Interviewer: The target is the InsJ-like helix-turn-helix domain-containing protein of insertion element IS150, from Candidatus Woesearchaeota archaeon.
Target sequence: MPIIQTEADRLISLVDTKGKISAGEAAKILGISPRQVEEWADFLEHHGIINLKLNFFNLKLISKKGQA
Starting minibinder sequence: SARAAFKAALRASAKRMRLLEAAGASLRDPELVAAFVSELVRRVEAGGGRISDEEEREIREFMFGDEDELSDDEKEFGREFLRLLDEELRRRAQ

In silico complex, binder last:
């Protein structure tokens, strides 16, 4: 149980530190798979913790800090 | 709603594309492009939506909205995707 929350917390912190970061870069920095980042991104957006900007080929995770 | 189903299908298709690219899939594989077209149409219709001229325009913008950030292979995939989508939609209109 605690390891999954630690990964999500690290992703939130990374997004808030960068303001905007691609899913691919986040996966590299955190040392987790792209699939895991996609899953956390969906979860965090669903719960209103971060915003996402996506097109067909790219996904960016965007901090809600500084968002109106 | 039909709009919600369309947007959900588009997001799901994009998520699958990003995962396949991260896994090293070849964007030059014509079977891959065709599979993505078929899957998108199937998902939209299963959810009660349809792909009209407006949805095609949205797909084009979704595909090429950040064109400067796309690789040559991604651009070619997108062009072929839209060509095959047009063919499928014309076939269904007959």
């Amino acid at each position: 149980m605690p390891i999954i929350q630690t990964e999500a917390d690290r992703l939130i912190s990374l997004v808030d530190t960068k303001g905007k970061i691609s899913a691919g870069e986040a996966a590299k920095i955190l040392g987790i798979s792209p699939r895991q980042v996609e899953e956390w991104a969906d979860f965090l957006e669903h719960h209103g913790i971060i915003n996402l900007k996506l097109n067909f080929f790219n996904l960016k995770l965007i901090s809600k800090k500084g968002q109106a | 709603s039909a709009r919600a189903a369309f947007k959900a299908a588009l997001r799901a298709s994009a998520k699958r594309m990003r995962l396949l690219e991260a896994a090293g899939a070849s964007l030059r594989d014509p079977e891959l492009v065709a599979a993505f077209v078929s899957e998108l149409v199937r998902r939209v219709e299963a959810g009660g939506g349809r792909i009209s001229d407006e949805e095609e325009r949205e797909i084009r913008e979704f595909m090429f909205g950040d064109e400067d950030e796309l690789s040559d292979d991604e651009k070619e995939f997108g062009r072929e995707f839209l060509r095959l989508l047009d063919e499928e939609l014309r076939r269904r209109a007959q």
The structures and the verdicts here are all computed: a structure prediction model's interface score, not a laboratory assay, decides how each mutant fares.

Interviewer: Could I trouble you to assess whether A14E + E69D turns this binder into a better or a worse one?

Designer: A worse binder, by prediction. In the baseline, A14 sits on the binder's helix 1 against the target's L54 and F56, while E69, in the loop before helix 4, forms a salt bridge with the target's K60. The mutant is not placed with confidence, so its new contacts can't be read. A charged glutamate probably suits the greasy L54 and F56 poorly, but the two replacements come together and their shares can't be separated. The starting design stays the baseline.

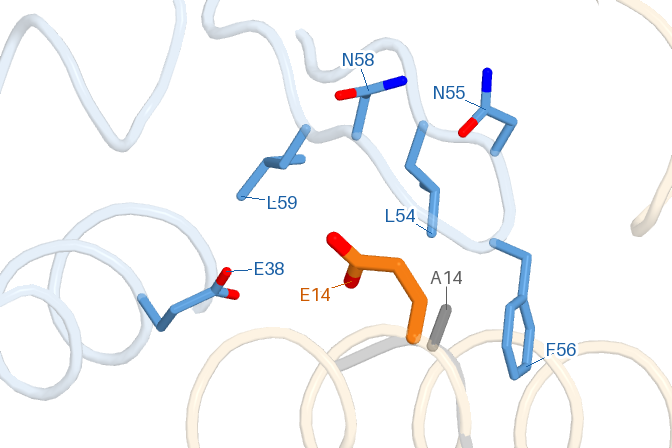
Close-up of A14E laid onto the earlier design's pose, with the old side chain in gray, the new one in orange and the target's E38, L54, N55, F56, N58 and L59 in blue. The close-ups each come from a single predicted structure, whose polar contacts are dashed; the description keeps to bonds found in a majority of the models.

Interviewer: If it isn't too much trouble, could you let me know whether K15R is likely to hurt the interaction with the target?

Designer: No, the predicted interaction stays about the same. K15 is on helix 1 and forms a salt bridge with the target's D42. R15 forms that same salt bridge. Both side chains are positively charged, which is probably what matters opposite an acid. With nothing gained, the baseline is unchanged.

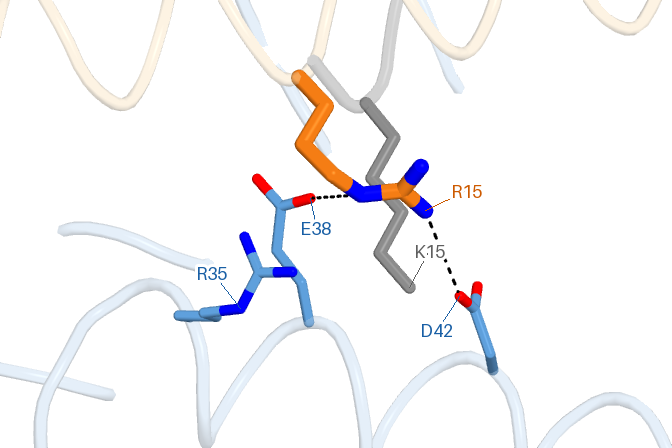
Close-up of K15R beside the target's R35, E38 and D42.

Interviewer: Would E74Y likely compromise the hold of the binder on the target?

Designer: Yes, and by a large margin in the prediction. E74 lies on helix 4 and rests against the target's F57, using the body of its side chain rather than its charge. With tyrosine there, the model no longer settles on a reliable arrangement, so there are no new contacts to compare. The bulk of the ring may be too much for this spot. The baseline keeps E74.

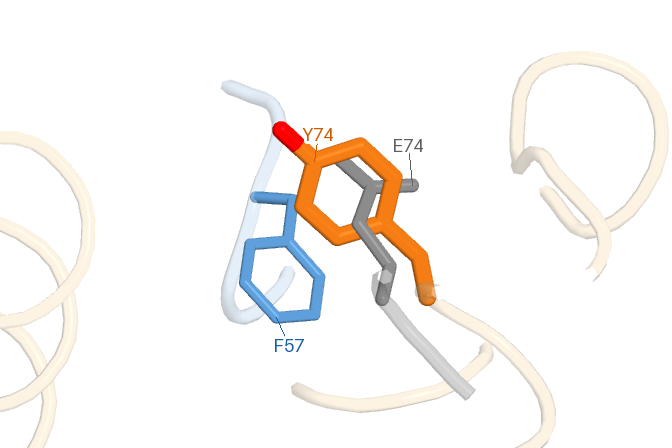
Close-up of E74Y beside the target's F57.

Interviewer: Does K15E + F36Y make a better or a worse binder?

Designer: A worse binder is expected. K15 is the helix 1 lysine paired with the target's D42, and F36, on helix 2, packs against the target's F56. The mutant's pose is too uncertain to show what replaces either contact. The likeliest trouble is charge: E15 would put a negative group where a positive one met an acid. F36Y is not tested alone, so its part stays open. Neither replacement is carried forward.

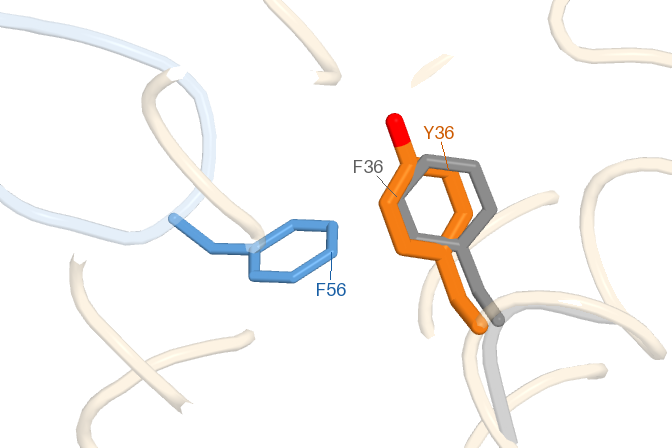
Close-up of F36Y laid onto the earlier design's pose, beside the target's F56.

Interviewer: And L70F: is it likely to hurt the interaction with the target?

Designer: Yes, it likely hurts it, according to the model. L70 is in the loop leading into helix 4, where it packs on the target's F57. The phenylalanine mutant has no dependable pose, so whether F70 still meets F57 is unknown. Adding an aromatic ring next to another can look attractive, but the larger side chain may not fit here. The baseline keeps L70.

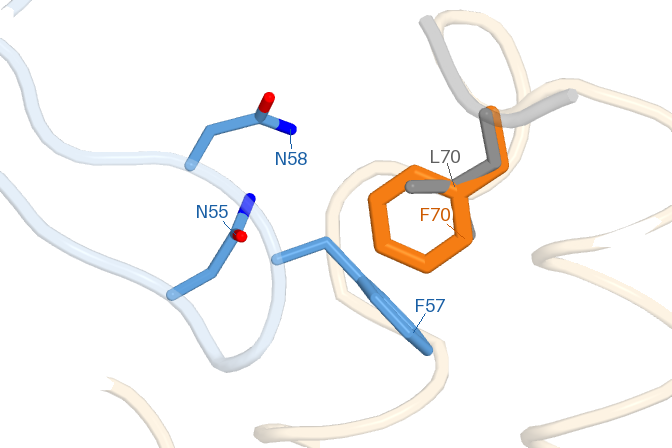
Close-up of L70F laid onto the earlier design's pose, beside the target's N55, F57 and N58.

Interviewer: Would R11K + E74A likely compromise the binder's hold?

Designer: Unlikely; the predicted hold stays about the same. R11, on helix 1, packs on the target's L54 and forms a salt bridge with its E45. K11 keeps the packing but not the salt bridge. On helix 4, A74 still touches the target's F57, as E74 did. Most of the contact survives, which may be why the pair comes out level, though one replacement could be masking the other. The baseline stays as it is.

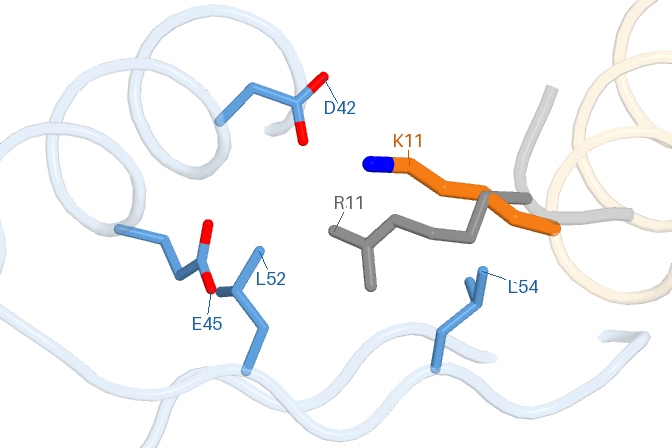
Close-up of R11K beside the target's D42, E45, L52 and L54.

Interviewer: Could you assess whether M17V gives a better or a worse binder?

Designer: A better binder, and the predicted gain is large. M17 is on helix 1, packed on the target's F56 and F57, and V17 touches the same two rings. Around it, the binder's L10 gains contact with F56 while F36 loses its own. That is one contact traded for another, so the contacts don't explain the size of the gain. M17V is carried forward, and the baseline now has V17.

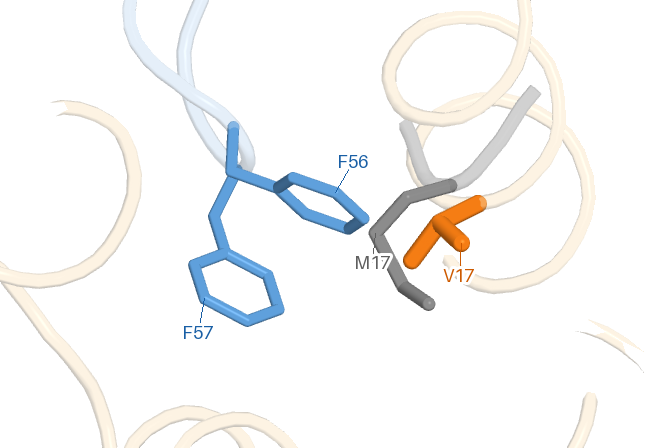
Close-up of M17V beside the target's F56 and F57.

Interviewer: On that new baseline, is E21K + E31A likely to hurt the interaction?

Designer: No, it should actually help, with a plain predicted improvement. E21, further along helix 1, makes only marginal contact with the target's F57. K21 forms hydrogen bonds with the backbone of F57 and with N58. E31, on helix 2, has no lasting contact with the target, and neither does A31. The new polar contacts at K21 are a plausible source of the gain, but the two replacements are not tested apart. Both join the baseline.

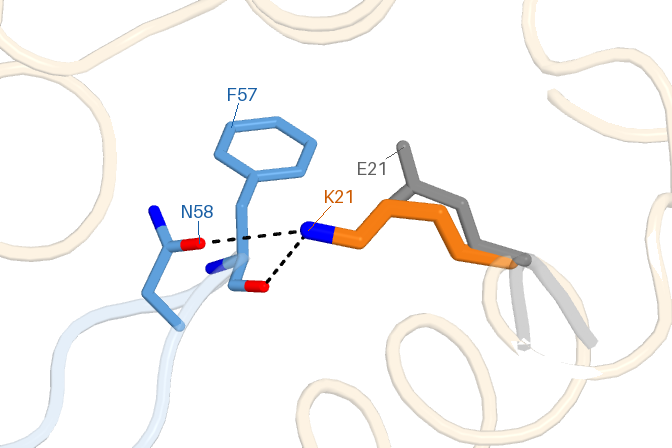
Close-up of E21K beside the target's F57 and N58.

Interviewer: Would R11F likely compromise the hold of the binder on the target?

Designer: Yes, severely, by prediction. In the current baseline, R11 forms salt bridges with both D42 and E45 of the target. F11 finds no lasting contact at all. The disturbance spreads along helix 1: K15 loses its salt bridge with D42 and its packing on E38, and ends up near the target's R35, a like charge. R18 also loses its hydrogen bond to the backbone of N55. An uncharged ring can't answer two acids, which probably starts the damage. R11 stays in the baseline.

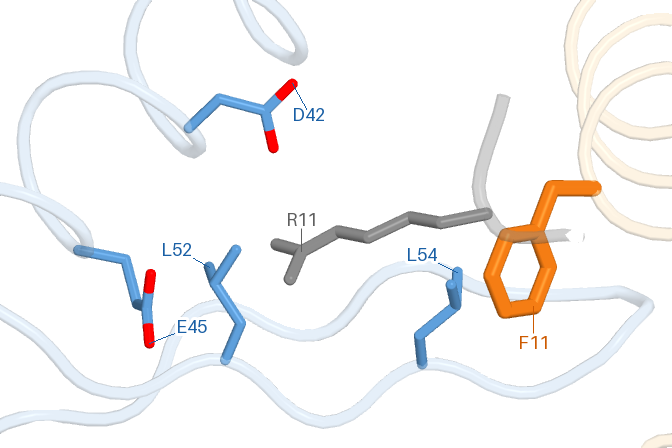
Close-up of R11F beside the target's D42, E45, L52 and L54.

Interviewer: L10P + L70F next. A better binder or a worse one?

Designer: A much worse binder, the model suggests. L10, on helix 1, packs on the target's F56, and L70, in the loop before helix 4, packs on F57. The mutant has no trustworthy pose from which to read what follows. Proline tends to break or kink a helix, so P10 may well disturb the helix that carries much of the interface. L70F was already unfavorable alone on the starting design, so it may add to the loss. The baseline is untouched.

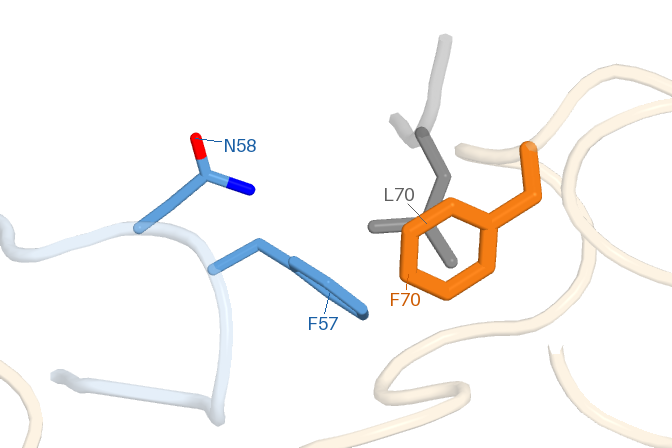
Close-up of L70F laid onto the earlier design's pose, beside the target's F57 and N58.

Interviewer: Could you tell me whether A22D + E69Q is likely to hurt the interaction with the target?

Designer: Yes, it likely hurts it, in the prediction. A22 is on helix 1 against the target's P34, and D22 still packs there. The visible change is at position 69, in the loop: E69 had a salt bridge with the target's K60, and Q69 makes no steady contact. Glutamine is neutral, so the loss of charge is a reasonable suspect, although A22D can't be cleared. Both replacements are left out.

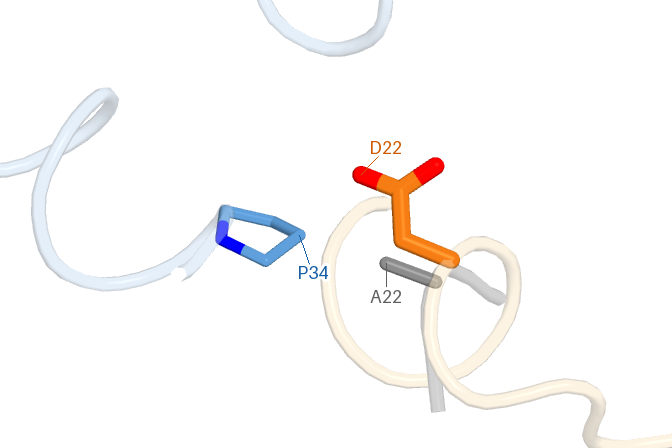
Close-up of A22D beside the target's P34.

Interviewer: Would R18K + F81Y likely weaken the binder's hold?

Designer: Yes, a large loss is predicted. R18 does several jobs from helix 1: it forms a salt bridge with the target's E38, hydrogen-bonds to the backbone of N55, and packs on F57, N58 and L59. F81, on helix 4, only grazes F56. The mutant can't be placed reliably, so its contacts remain unknown. Lysine keeps the charge but lacks arginine's broad, flat end group, and may not cover all those roles. F81Y could contribute too. The baseline keeps R18 and F81.

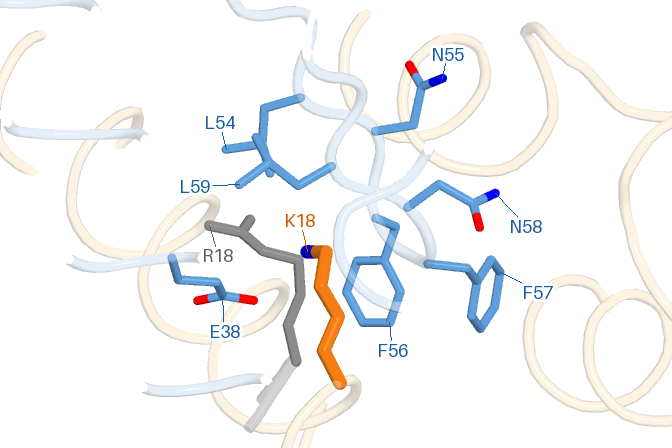
Close-up of R18K beside the target's E38, L54, N55, F56, F57, N58 and L59.

Interviewer: Does A14F + D66H turn this into a better or a worse binder?

Designer: A far worse binder, as modelled. A14 packs on the target's F56 from helix 1, and D66, in the loop after helix 3, lies at the edge of contact with K53 and N55. No reliable pose emerges for the mutant. Phenylalanine is far larger than alanine and may not fit between helix 1 and the target, but D66H is changed at the same time, so the blame can't be assigned. The baseline stands.

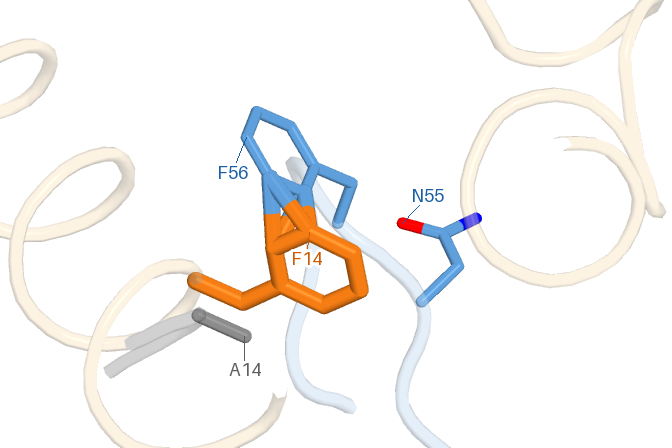
Close-up of A14F beside the target's N55 and F56.

Interviewer: Is A14L + F62L likely to hurt the interaction?

Designer: Yes, badly, by prediction. L14 actually touches more than A14 did, reaching the target's L54 as well as F56. F62, on helix 3, packs on L54, N55 and F56, and L62 keeps only L54, along with the backbone-to-backbone hydrogen bond with F56. Elsewhere, L27 gains F57 and F81 gains F56, while L10 loses F56, and R18 and K21 lose their hydrogen bonds to the backbones of N55 and F57. Leucine is shorter than phenylalanine, which may explain the lost reach at 62. The pair is not carried forward.

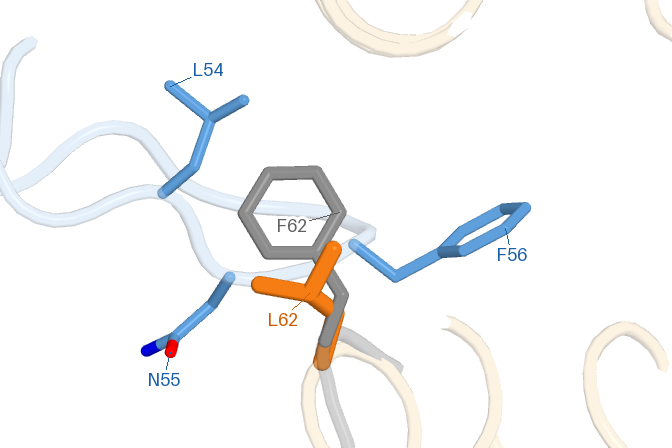
Close-up of F62L, with the old binder laid onto the new pose, beside the target's L54, N55 and F56.

Interviewer: Would V17M + E74D likely compromise the hold?

Designer: Unlikely; the predicted hold stays about the same. This mutant puts methionine back at 17, where it packs on the target's F56 and F57 just as V17 does. D74 keeps its contact with F57. F36 regains F56 and the backbone of E69 gains a hydrogen bond to N58, while K21 loses its own bond to N58. The contacts roughly balance. Valine's earlier advantage may therefore depend on the rest of the design, or E74D may be offsetting a loss. The baseline keeps V17 and E74.

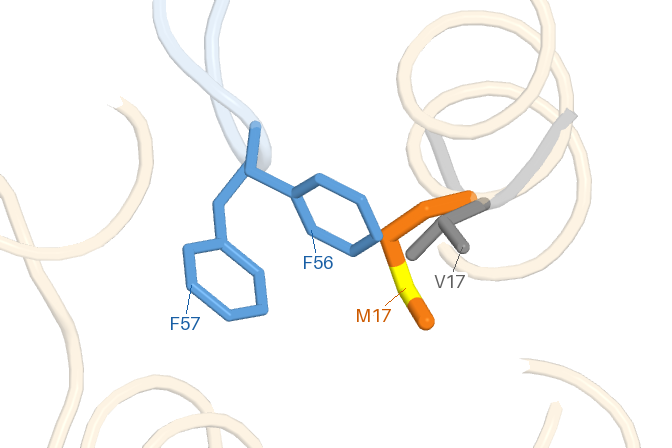
Close-up of V17M beside the target's F56 and F57.

Interviewer: What of F62M + G65P: a better binder or a worse one?

Designer: A better binder, with a plain predicted gain. On helix 3, M62 keeps everything F62 had: packing on the target's L54, N55 and F56, and the backbone hydrogen bond with F56. In the following loop, G65 touched nothing steadily, while P65 packs on N55. E67 gains packing and a salt bridge with K53, and L27 gains F57. Against that, K21 loses N58, E69 loses its salt bridge with K60, and F77 loses F56. Methionine is long enough to hold F62's contacts, but the pair shares the credit. Both replacements enter the baseline.

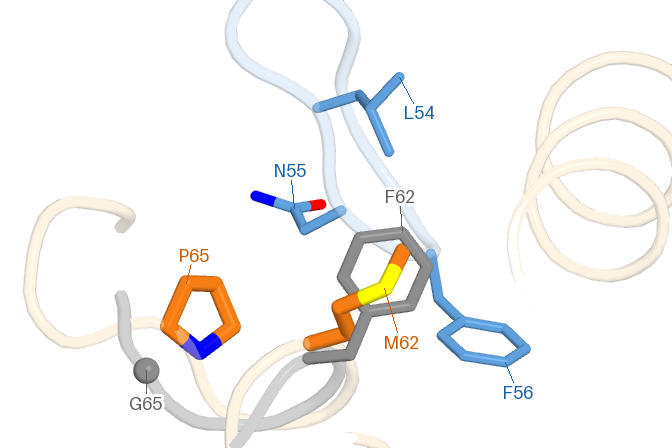
Close-up of F62M and G65P beside the target's L54, N55 and F56.

Interviewer: Is R18Y + E67F likely to hurt the interaction with the target?

Designer: Yes, very strongly, the model predicts. R18 gives up its salt bridge with E38, its hydrogen bond to the backbone of N55 and its packing across F56 to L59. Y18 packs on the target's A23 instead. F67 has no steady contact where E67 had paired with K53. A14 gains L54 and K15 gains a salt bridge with E38, but M62 loses its backbone bond with F56, and D68 loses hydrogen bonds to N55 and N58. Both replacements remove a charge that had a partner, a likely cause. The baseline keeps R18 and E67.

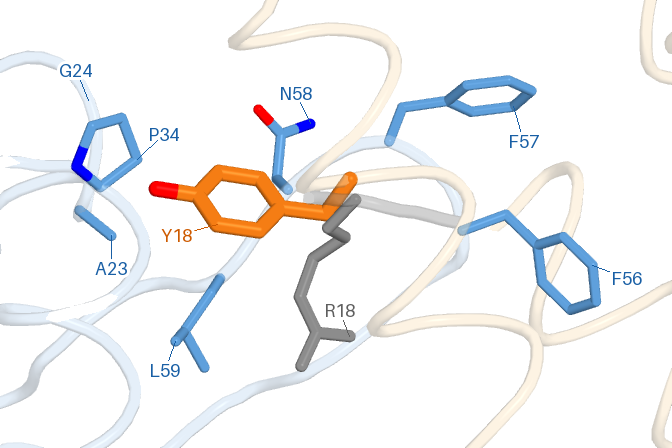
Close-up of R18Y beside the target's A23, G24, P34, F56, F57, N58 and L59.

Interviewer: Would L19D likely compromise the binder's hold?

Designer: Yes, likely compromising it, by prediction. L19 sits on helix 1, packed on the target's P34, R35 and E38. D19 loses that packing and lies near E38, negative beside negative. K15 now forms a salt bridge with E38, and R18 packs on it, but these gains evidently don't compensate. Repulsion from E38 is a plausible reason. L19 remains in the baseline.

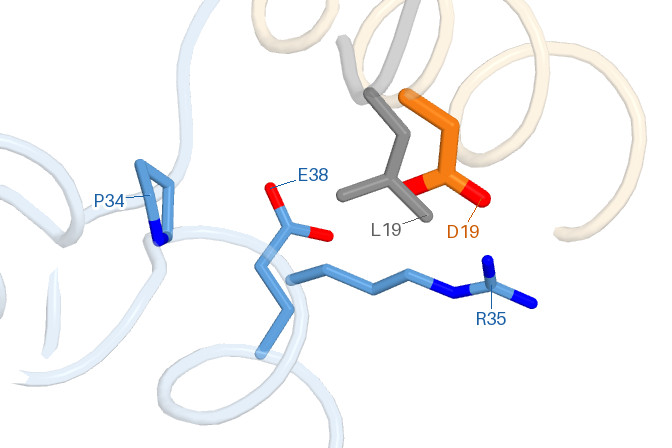
Close-up of L19D beside the target's P34, R35 and E38.

Interviewer: Could you assess whether F81L makes a better or a worse binder?

Designer: A worse binder is predicted. F81, on helix 4, packs on the target's F56 in the current baseline, and L81 hardly reaches it. Leucine is smaller and has no aromatic ring to set against F56, which probably accounts for the loss. The baseline keeps F81.

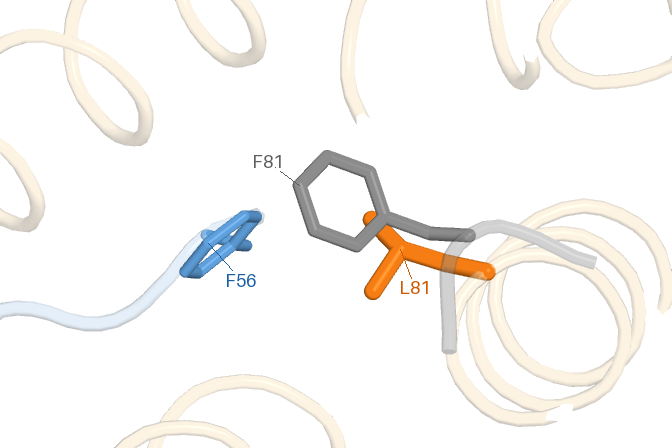
Close-up of F81L beside the target's F56.

Interviewer: Which design is the overall best, then?

Designer: The baseline carrying M17V + E21K + E31A + F62M + G65P, predicted to be far better than the starting design.
Best design sequence: SARAAFKAALRASAKRVRLLKAAGASLRDPALVAAFVSELVRRVEAGGGRISDEEEREIREMMFPDEDELSDDEKEFGREFLRLLDEELRRRAQ

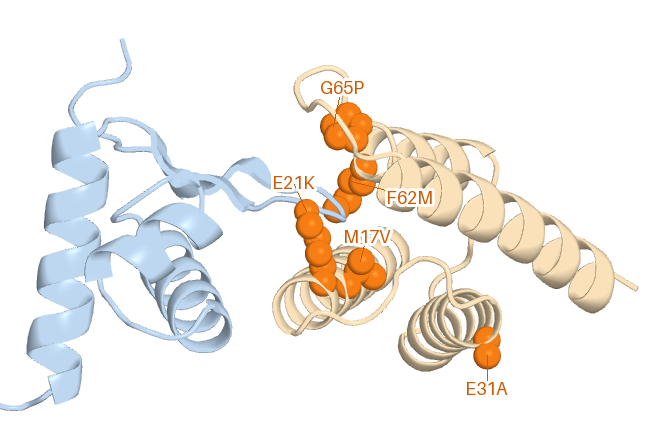
The whole final complex, with the target in pale blue, the binder in pale orange and the side chains that differ from the start as orange spheres.

Interviewer: What does this target want from a binder?

Designer: The predictions favor a helix 1 that does two jobs. Its positive side chains face the target's acids: R11 and K15 meet D42, E45 and E38. At 15, arginine serves as well as lysine; at 11, lysine is tolerated in a pair, but phenylalanine is strongly disfavored. R18 looks hardest to replace, since both mutants that change it fare far worse, though each carries a second replacement.

The other job is greasy contact with F56 and F57. Valine or methionine can serve at 17, and 14 is best left as a small alanine: glutamate, phenylalanine and leucine all appear in losing pairs. L19 should stay greasy beside P34, away from acids that would face E38.

On helix 3, position 62 wants a side chain long enough to span L54, N55 and F56; methionine does this in a winning pair, while leucine falls short in a losing one. In the loops, L70 is preferred to phenylalanine, and acids at 67 and 68 suit K53 and K60. On helix 4, F81 is favored against F56, while 74 accepts small or acidic side chains but not tyrosine.

Avoid, then, negative charge facing D42 or E38, bulky rings squeezed against F57 at 70 or 74, and proline within helix 1. Where replacements were paired, treat the lesson as a lead to test singly.